The target is a VOC family protein from Alphaproteobacteria.

Target sequence: MDIINHIEIGVADVAASRRFYEAVLAPLGLSLVVSVDPARTARGTPRYGFGRDGYPVFWIHGEEDTGRPIHVAFTAVTRAQVDAVHAAALATGGTDTGAPGIRERYHPRYYAAFVLDPDGNNLEAVCQSA

Starting nanobody, numbered sequentially along its chain: EVQLVESGGGVVQPGGSLRLSCAASGFDISKGFMYWYRQAAGIERELIARITVVGILYYVDSVKGRFTISRDNSENTMYLQMNSLRAEDTGLYYCAKRDIGEYGGYTLIWGQGTLVTVSS

Predicted starting complex, target first:
């Protein structure tokens, strides 16, 4: 059981961010698993939860100020998954901030890619396996 | 070198309008995350508007519907159109650019600021 149960972020354009995260999280085996009816949210915008096995671990919503960007790193099991996340991000409106590759100053096996999501949040996919 | 120069500030009556400009050099504004902040006396700088690389807009609630952020890529200039100005809009207005850096870091490069005074 991971110590962080879930993360929620505020986004300015929920529809654009949904398209982005559907594409980017799919290579990691995550999908949209919960949608909250806009009629039940504070600003009348949907909330979307992404995860697997029906459990949402990553949420986007439009209910609050987006504020300063945050950094989230998702664990990838393979380097191919890191590559796939990066490619999907660039195809769906992400900004390239670090192509897939080894980050030796962190660790010899630290294979990671960095992109900004549509709101400028710093998204990372990282594989530390061989 | 990246530089940002604000202009268009001035004194205006409540209900009036101003258009601020942020002239950019040293980078292409169409490829940057661009921001407007304001600072009232004795208060920390407040983010009031943002436009992303892909054109997604953000406004703080207190200016939503009254202020409009835009870019003119041919002039390499960002604008803030401020309508229905109120006394509480008085302050220094700064444009800023995200210095993304290696691996997506968050550091801002600031202009010098332009003063907006809304006086009744």
């Amino acid at each position: 059981m991971d110590i962080i149960n879930h993360i929620e972020i505020g986004v300015a354009d929920v529809a654009a961010s949904r398209r982005f995260y559907e594409a980017v999280l799919a290579p990691l085996g995550l999908s949209l698993v919960v949608s909250v009816d806009p009629a039940r949210t504070a600003r009348g915008t949907p909330r979307y939860g992404f995860g697997r096995d029906g459990y949402p671990v990553f949420w986007i919503h439009g209910e609050e100020d987006t504020g300063r960007p945050i950094h989230v790193a998702f664990t990838a099991v393979t380097r191919a998954q890191v590559d796939a996340v990066h490619a999907a991000a660039l195809a769906t409106g992400g900004t390239d901030t670090g192509a897939p590759g080894i980050r030796e100053r962190y660790h010899p096996r630290y294979y990671a890619a960095f992109v900004l999501d549509p709101d400028g949040n710093n998204l990372e996919a990282v594989c530390q396996s061989a | 070198e990246v530089q940002l120069v604000e202009s268009g500030g001035g004194v205006v009556q409540p209900g009036g309008s101003l258009r601020l400009s942020c002239a950019a050099s040293g980078f292409d504004i169409s490829k940057g995350f661009m921001y407007w902040y304001r600072q009232a006396a004795g208060i920390e700088r407040e983010l009031i508007a943002r436009i992303t690389v892909v054109g997604i807009l953000y406004y703080v609630d207190s200016v939503k519907g009254r202020f409009t952020i835009s870019r003119d890529n041919s002039e390499n200039t960002m604008y803030l159109q401020m309508n229905s100005l109120r006394a509480e809009d008085t302050g220094l207005y700064y444009c800023a650019k995200r210095d993304i850096g290696e691996y997506g870091g968050y550091t801002l490069i600031w202009g010098q600021g332009t003063l907006v005074t809304v006086s009744s």

All structures and binding effects here are model predictions, and experiments might show otherwise.

## Trial 1: Arg98 and Tyr106

The binder's CDR3 takes Arg98→Gln and Tyr106→Trp. Arg98 rests against target Leu116 and hydrogen-bonds to the Gly120 backbone, while Tyr106 lies against target Arg68 and Pro69. Our model suggests that the pair greatly hinders recognition of the target relative to the parent sequence, the best design so far. The variant cannot be placed reliably. Glutamine may be too short to reach the target backbone, or tryptophan too bulky.

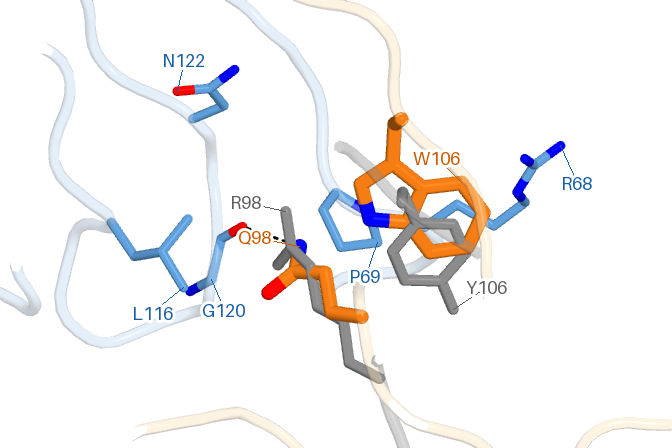
Arg98→Gln and Tyr106→Trp near target Arg68, Pro69, Leu116 and Gly120, with old side chains gray, new ones orange and target residues blue. Only one of the repeated predictions is pictured each time, with dashes for its possible hydrogen bonds; the text goes by what most predictions agree on, which may be fewer bonds.

## Trial 2: Arg50 and Thr52

Arg50→Asn and Thr52→Tyr alter CDR2. Both original residues touch target Asp119, and Arg50 also forms a salt bridge with it and a hydrogen bond to its backbone. The mutant should bind far less avidly than the parent sequence. No dependable complex emerges, but a neutral asparagine cannot supply the salt bridge, and tyrosine might crowd the same loop.

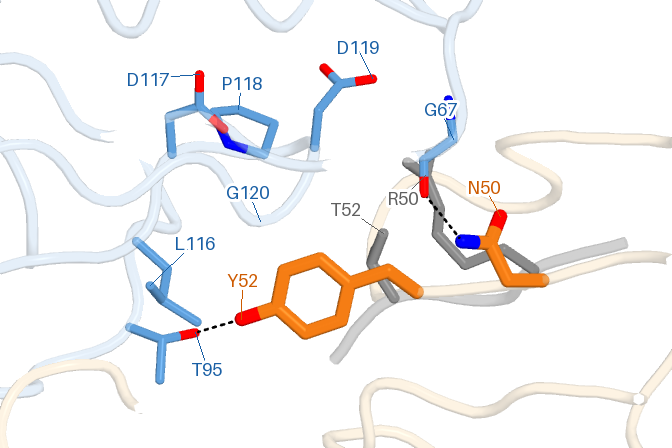
Arg50→Asn and Thr52→Tyr beside target residues Leu116 through Gly120.

## Trial 3: Ile56 and Arg98

This trial combines Ile56→Val with Arg98→Met. Ile56 sits against target Asp13 and Pro118, and Arg98 against target Leu116 and Gly120. With both changes, binding is expected to decrease sharply relative to the parent sequence. The new contacts are uncertain. Valine's shorter reach could contribute, as could methionine's inability to donate arginine's hydrogen bond.

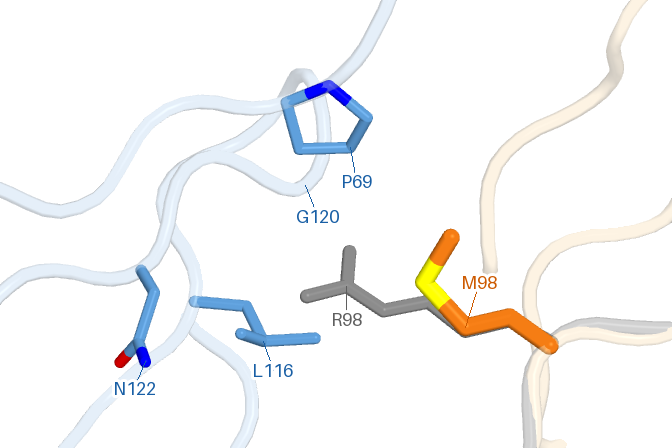
Arg98→Met laid onto the parent's pose, near target Pro69, Leu116, Gly120 and Asn122.

## Trial 4: Arg98 and Tyr106

Arg98→Leu replaces the side chain that meets target Leu116 and Gly120, and Tyr106→Ala the one that meets target Arg68 and Pro69. The prediction: a much worse binder than the parent sequence. Its position on the target is unresolved. All the Arg98 replacements so far fare badly, which suggests that its hydrogen bond matters, although each comes with a second change.

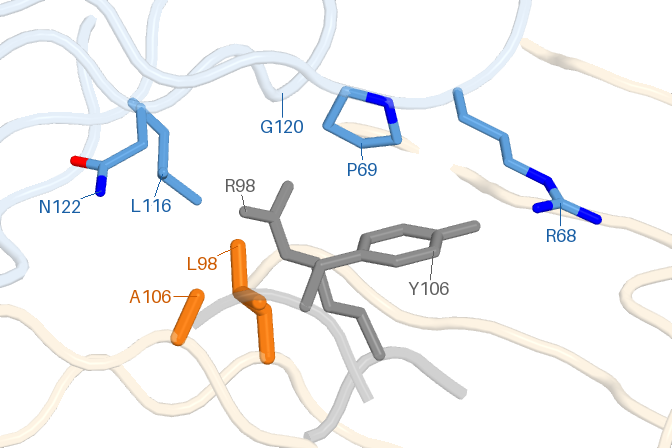
Arg98→Leu and Tyr106→Ala with target Arg68, Pro69, Leu116 and Gly120.

## Trial 5: Val53 and Tyr58

The binder is changed by Val53→Pro and Tyr58→Arg. Val53 grazes target Thr95, and Tyr58 leans on target Asp65 and Thr66. No net effect on binding is predicted, so the parent sequence stays.

Pro53 still grazes Thr95, while Arg58 keeps only the Asp65 contact. Binder Lys64 moves away from the like-charged target Arg43 and pairs with target Glu64, but binder Asp61 loses its salt bridge to Arg43. Gains and losses may cancel.

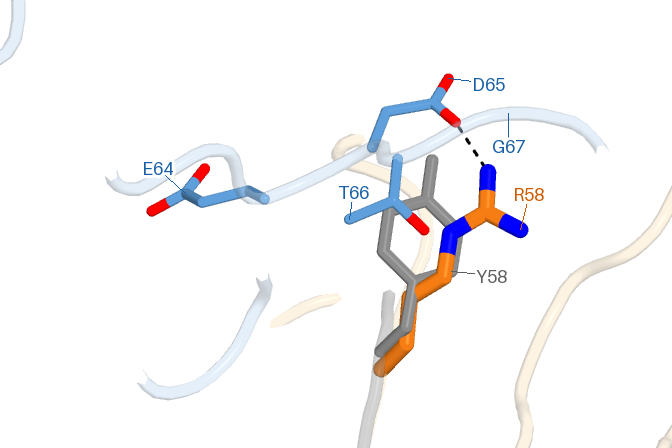
Tyr58→Arg alongside target Glu64, Asp65, Thr66 and Gly67.

## Trial 6: Arg50

Arg50→Lys alone swaps the residue that holds both the side chain and backbone of target Asp119. Our model suggests that this hinders recognition compared with the parent sequence. It offers no trustworthy placement for the lysine. Positive charge alone seems insufficient, perhaps because arginine's broad guanidinium group can reach both parts of Asp119 at once.

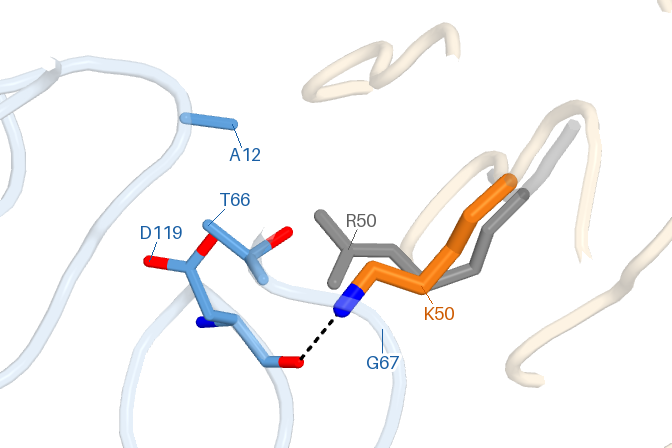
Arg50→Lys near target Ala12, Thr66, Gly67 and Asp119.

## Trial 7: Phe33 and Tyr103

The changes are Phe33→Leu and Tyr103→Arg. Phe33, in CDR1, covers target Leu116 and Gly120. Tyr103 lies against target Arg103, Arg105, Tyr106 and Phe114, and its backbone hydrogen-bonds to target Thr97 and Asn122. The mutant should bind much less avidly than the parent sequence. With no clear bound structure, the cause is tentative: leucine may cover less surface, and the target's arginines may repel the added positive charge.

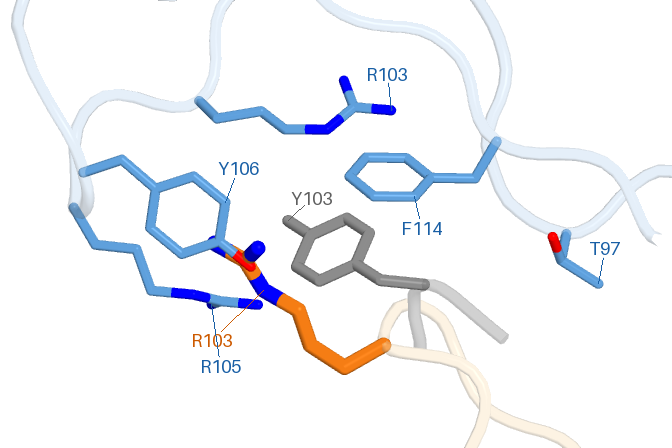
Tyr103→Arg laid onto the parent's pose, among target Arg103, Arg105, Tyr106 and Phe114.

## Trial 8: Ile100 and Glu102

Ile100→Tyr and Glu102→Trp put aromatic rings into CDR3. Ile100 contacts target Thr97 and Leu116, and Glu102 forms a salt bridge with target Arg105. Once both are replaced, binding is expected to fall far below that of the parent sequence. The model settles on no firm arrangement. The added bulk, the lost charge or both could be responsible.

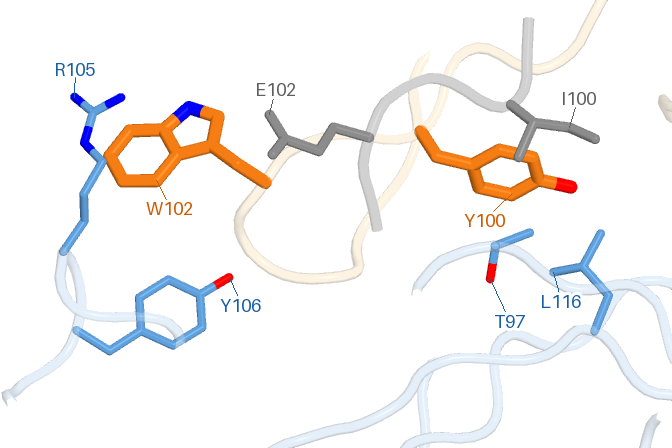
Ile100→Tyr and Glu102→Trp with target Thr97, Arg105, Tyr106 and Leu116.

## Trial 9: Ile100

Ile100→Tyr now comes alone, replacing the isoleucine against target Thr97 and Leu116. The computed result: a far worse binder than the parent sequence. The contacts are again unclear, but this change suffices for a large loss without Glu102→Trp. A long, rigid ring probably fits poorly where a compact, branched side chain sits.

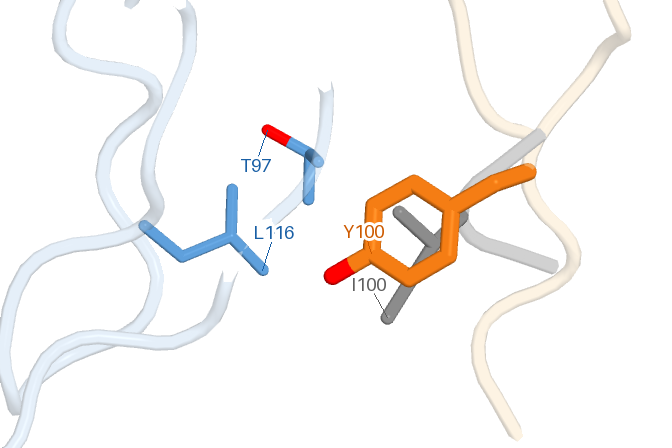
Ile100→Tyr laid onto the parent's pose, beside target Thr97 and Leu116.

## Trial 10: Arg50 and Gly104

The binder is changed by Arg50→Phe and Gly104→Leu. Arg50 pairs with target Asp119, and the Gly104 backbone hydrogen-bonds to target Asn122. What follows for predicted binding is severe impairment relative to the parent sequence. No reliable binding mode appears. Phenylalanine cannot make arginine's polar contacts, and leucine may restrict a loop shape that glycine permits.

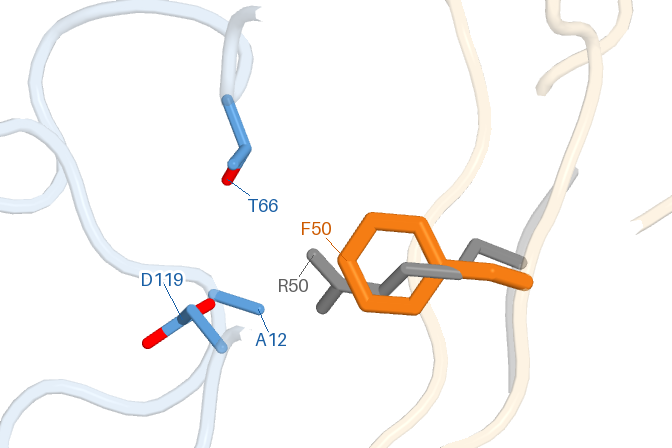
Arg50→Phe near target Ala12, Thr66 and Asp119.

## Trial 11: Val53

Val53→Pro is made by itself, at a CDR2 position that only brushes target Thr95. Our model suggests that it enhances recognition of the target, and the variant becomes the parent sequence. Proline touches Thr95 just as lightly, so contacts do not explain the gain, though it may steady the loop. By inference, Tyr58→Arg offsets this benefit in trial 5.

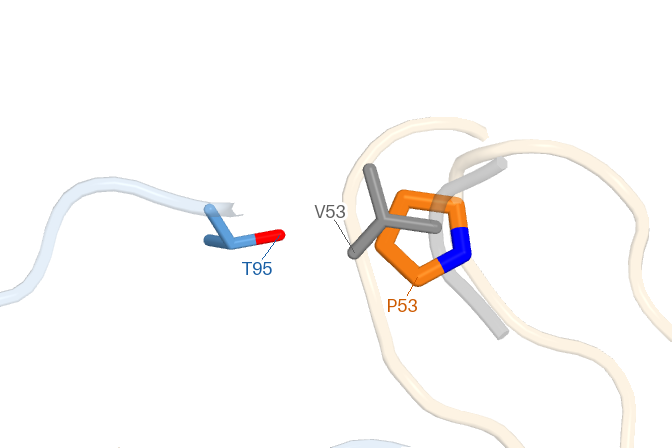
Val53→Pro next to target Thr95.

## Trial 12: Glu102

Glu102→His replaces a residue that, in the new parent sequence, makes only glancing contact with target Thr97. The mutant should bind less avidly than that parent and is not kept. His102 finds no consistent partner. Direct contacts explain little, but a negative charge may suit the neighborhood of target Arg105.

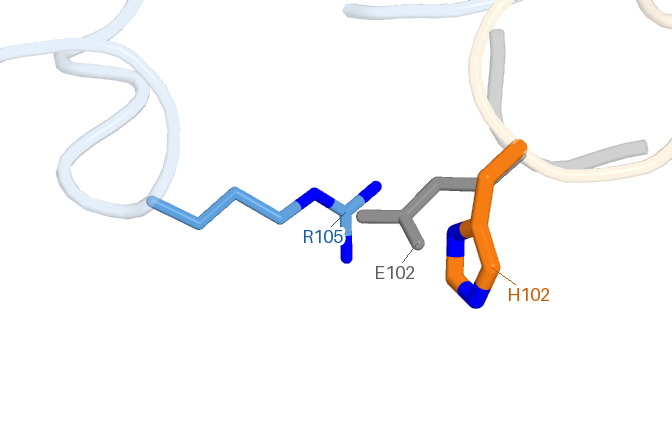
Glu102→His with target Arg105.

## Trial 13: Ile56 and Tyr103

This trial pairs Ile56→Leu with Tyr103→Gly. Ile56 touches target Asp13 and Pro118. Tyr103 now rests on target Arg103, Tyr106 and Phe114, with a backbone hydrogen bond to target Asn122. With these changes, binding is expected to increase relative to the parent sequence, and both are carried forward.

Leu56 retains only the Pro118 contact. Gly103 gives up the ring's contacts, keeps the Asn122 bond and adds a backbone-to-backbone hydrogen bond with target Thr97, also seen in the starting design. Binder Leu47, Thr52 and Tyr58 gain contacts with target Arg68, Asp119 and the Thr66 backbone, respectively, while binder Arg50 packs less closely against Asp119 and Asp61 loses its salt bridge. Position 103 may work mainly through its backbone, although neither change is tested alone.

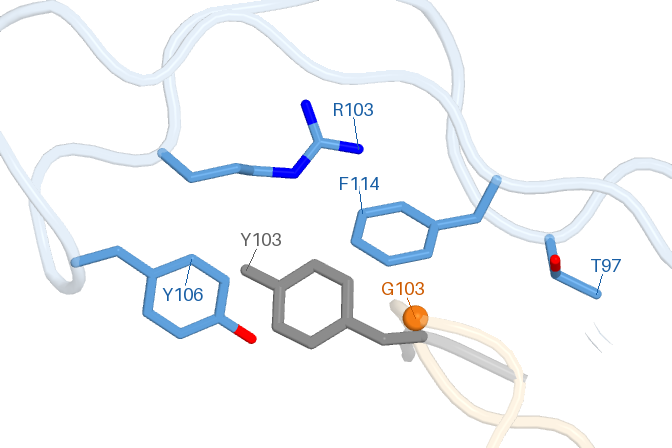
Tyr103→Gly among target Thr97, Arg103, Tyr106 and Phe114.

## Trial 14: Phe33 and Arg98

Phe33→Gln and Arg98→Phe replace two residues that meet target Leu116 and Gly120, with Arg98 now also touching target Pro69. The prediction: a worse binder, so the parent sequence stays.

Gln33 keeps the packing contacts and hydrogen-bonds to the Gly120 backbone, while Phe98 lies against target Pro69, Leu116 and Asn122. However, the binder shifts. Its Pro53 moves closer to the target, its Arg50 trades target Asp119 for Asp65, and its Thr52 also leaves Asp119. Losing that anchor plausibly outweighs the new contacts.

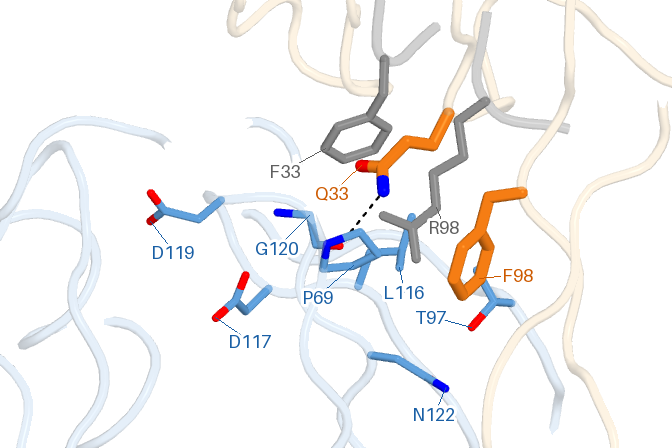
Phe33→Gln and Arg98→Phe around target Pro69, Leu116, Asp119, Gly120 and Asn122.

## Trial 15: Leu56 and Gly101

The binder is changed by Leu56→Ile and Gly101→Tyr. Leu56 contacts target Pro118, and Gly101 skims target Thr97. What follows for modelled binding is enhancement over the parent sequence, and both changes are kept.

Ile56 again reaches target Asp13 as well as Pro118, whereas Tyr101 hardly meets the target. Binder Arg50 and Val54 settle against target Asp119 and Gly93, and binder Asp61 regains target Arg43. Binder Ile100 and Gly104 lose their contacts with target Leu116 and Asn122, respectively. Isoleucine may fit better, or tyrosine may reshape CDR3, but their effects cannot be separated.

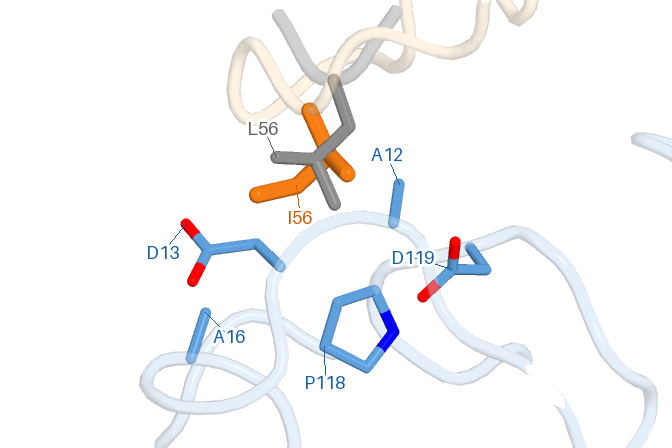
Leu56→Ile near target Ala12, Asp13, Ala16, Pro118 and Asp119.

## What the predictions favor

The best design is that of trial 15, which differs from the start by Val53→Pro, Gly101→Tyr and Tyr103→Gly. It is predicted to bind far better than the start, with moderate confidence in its interface.

Final sequence: EVQLVESGGGVVQPGGSLRLSCAASGFDISKGFMYWYRQAAGIERELIARITPVGILYYVDSVKGRFTISRDNSENTMYLQMNSLRAEDTGLYYCAKRDIYEGGGYTLIWGQGTLVTVSS

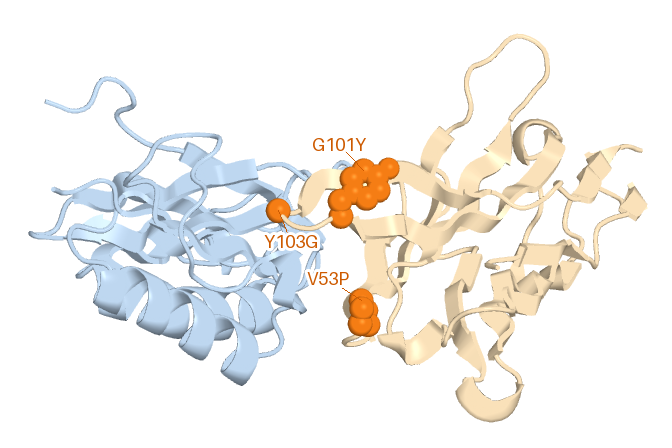
The whole final complex, with the target pale blue, the binder pale orange and side chains that differ from the start as orange spheres.

The predictions favor a binder centered on the target stretch from Leu116 to Gly120. Binder Arg50 anchors target Asp119, supported by a small, polar Thr52. An aromatic Phe33 and a hydrogen-bonding Arg98 cover target Leu116 and Gly120, and a branched Ile56 meets target Pro118. Binder Tyr58 and Tyr106 extend the interface along the target loop from Asp65 to Pro69. Except for Arg50, the evidence for these positions comes from paired changes.

Elsewhere on the binder, the model prefers proline at 53, compact isoleucine at 100 and acidic glutamate at 102. At 103, glycine suffices for backbone hydrogen bonds to target Thr97 and Asn122. The predictions argue against replacing Arg50, even with lysine, and against tyrosine at 100 or histidine at 102. More tentatively, they disfavor removing Arg98, placing arginine at 58 or 103, and any change that pulls CDR2 away from target Asp119.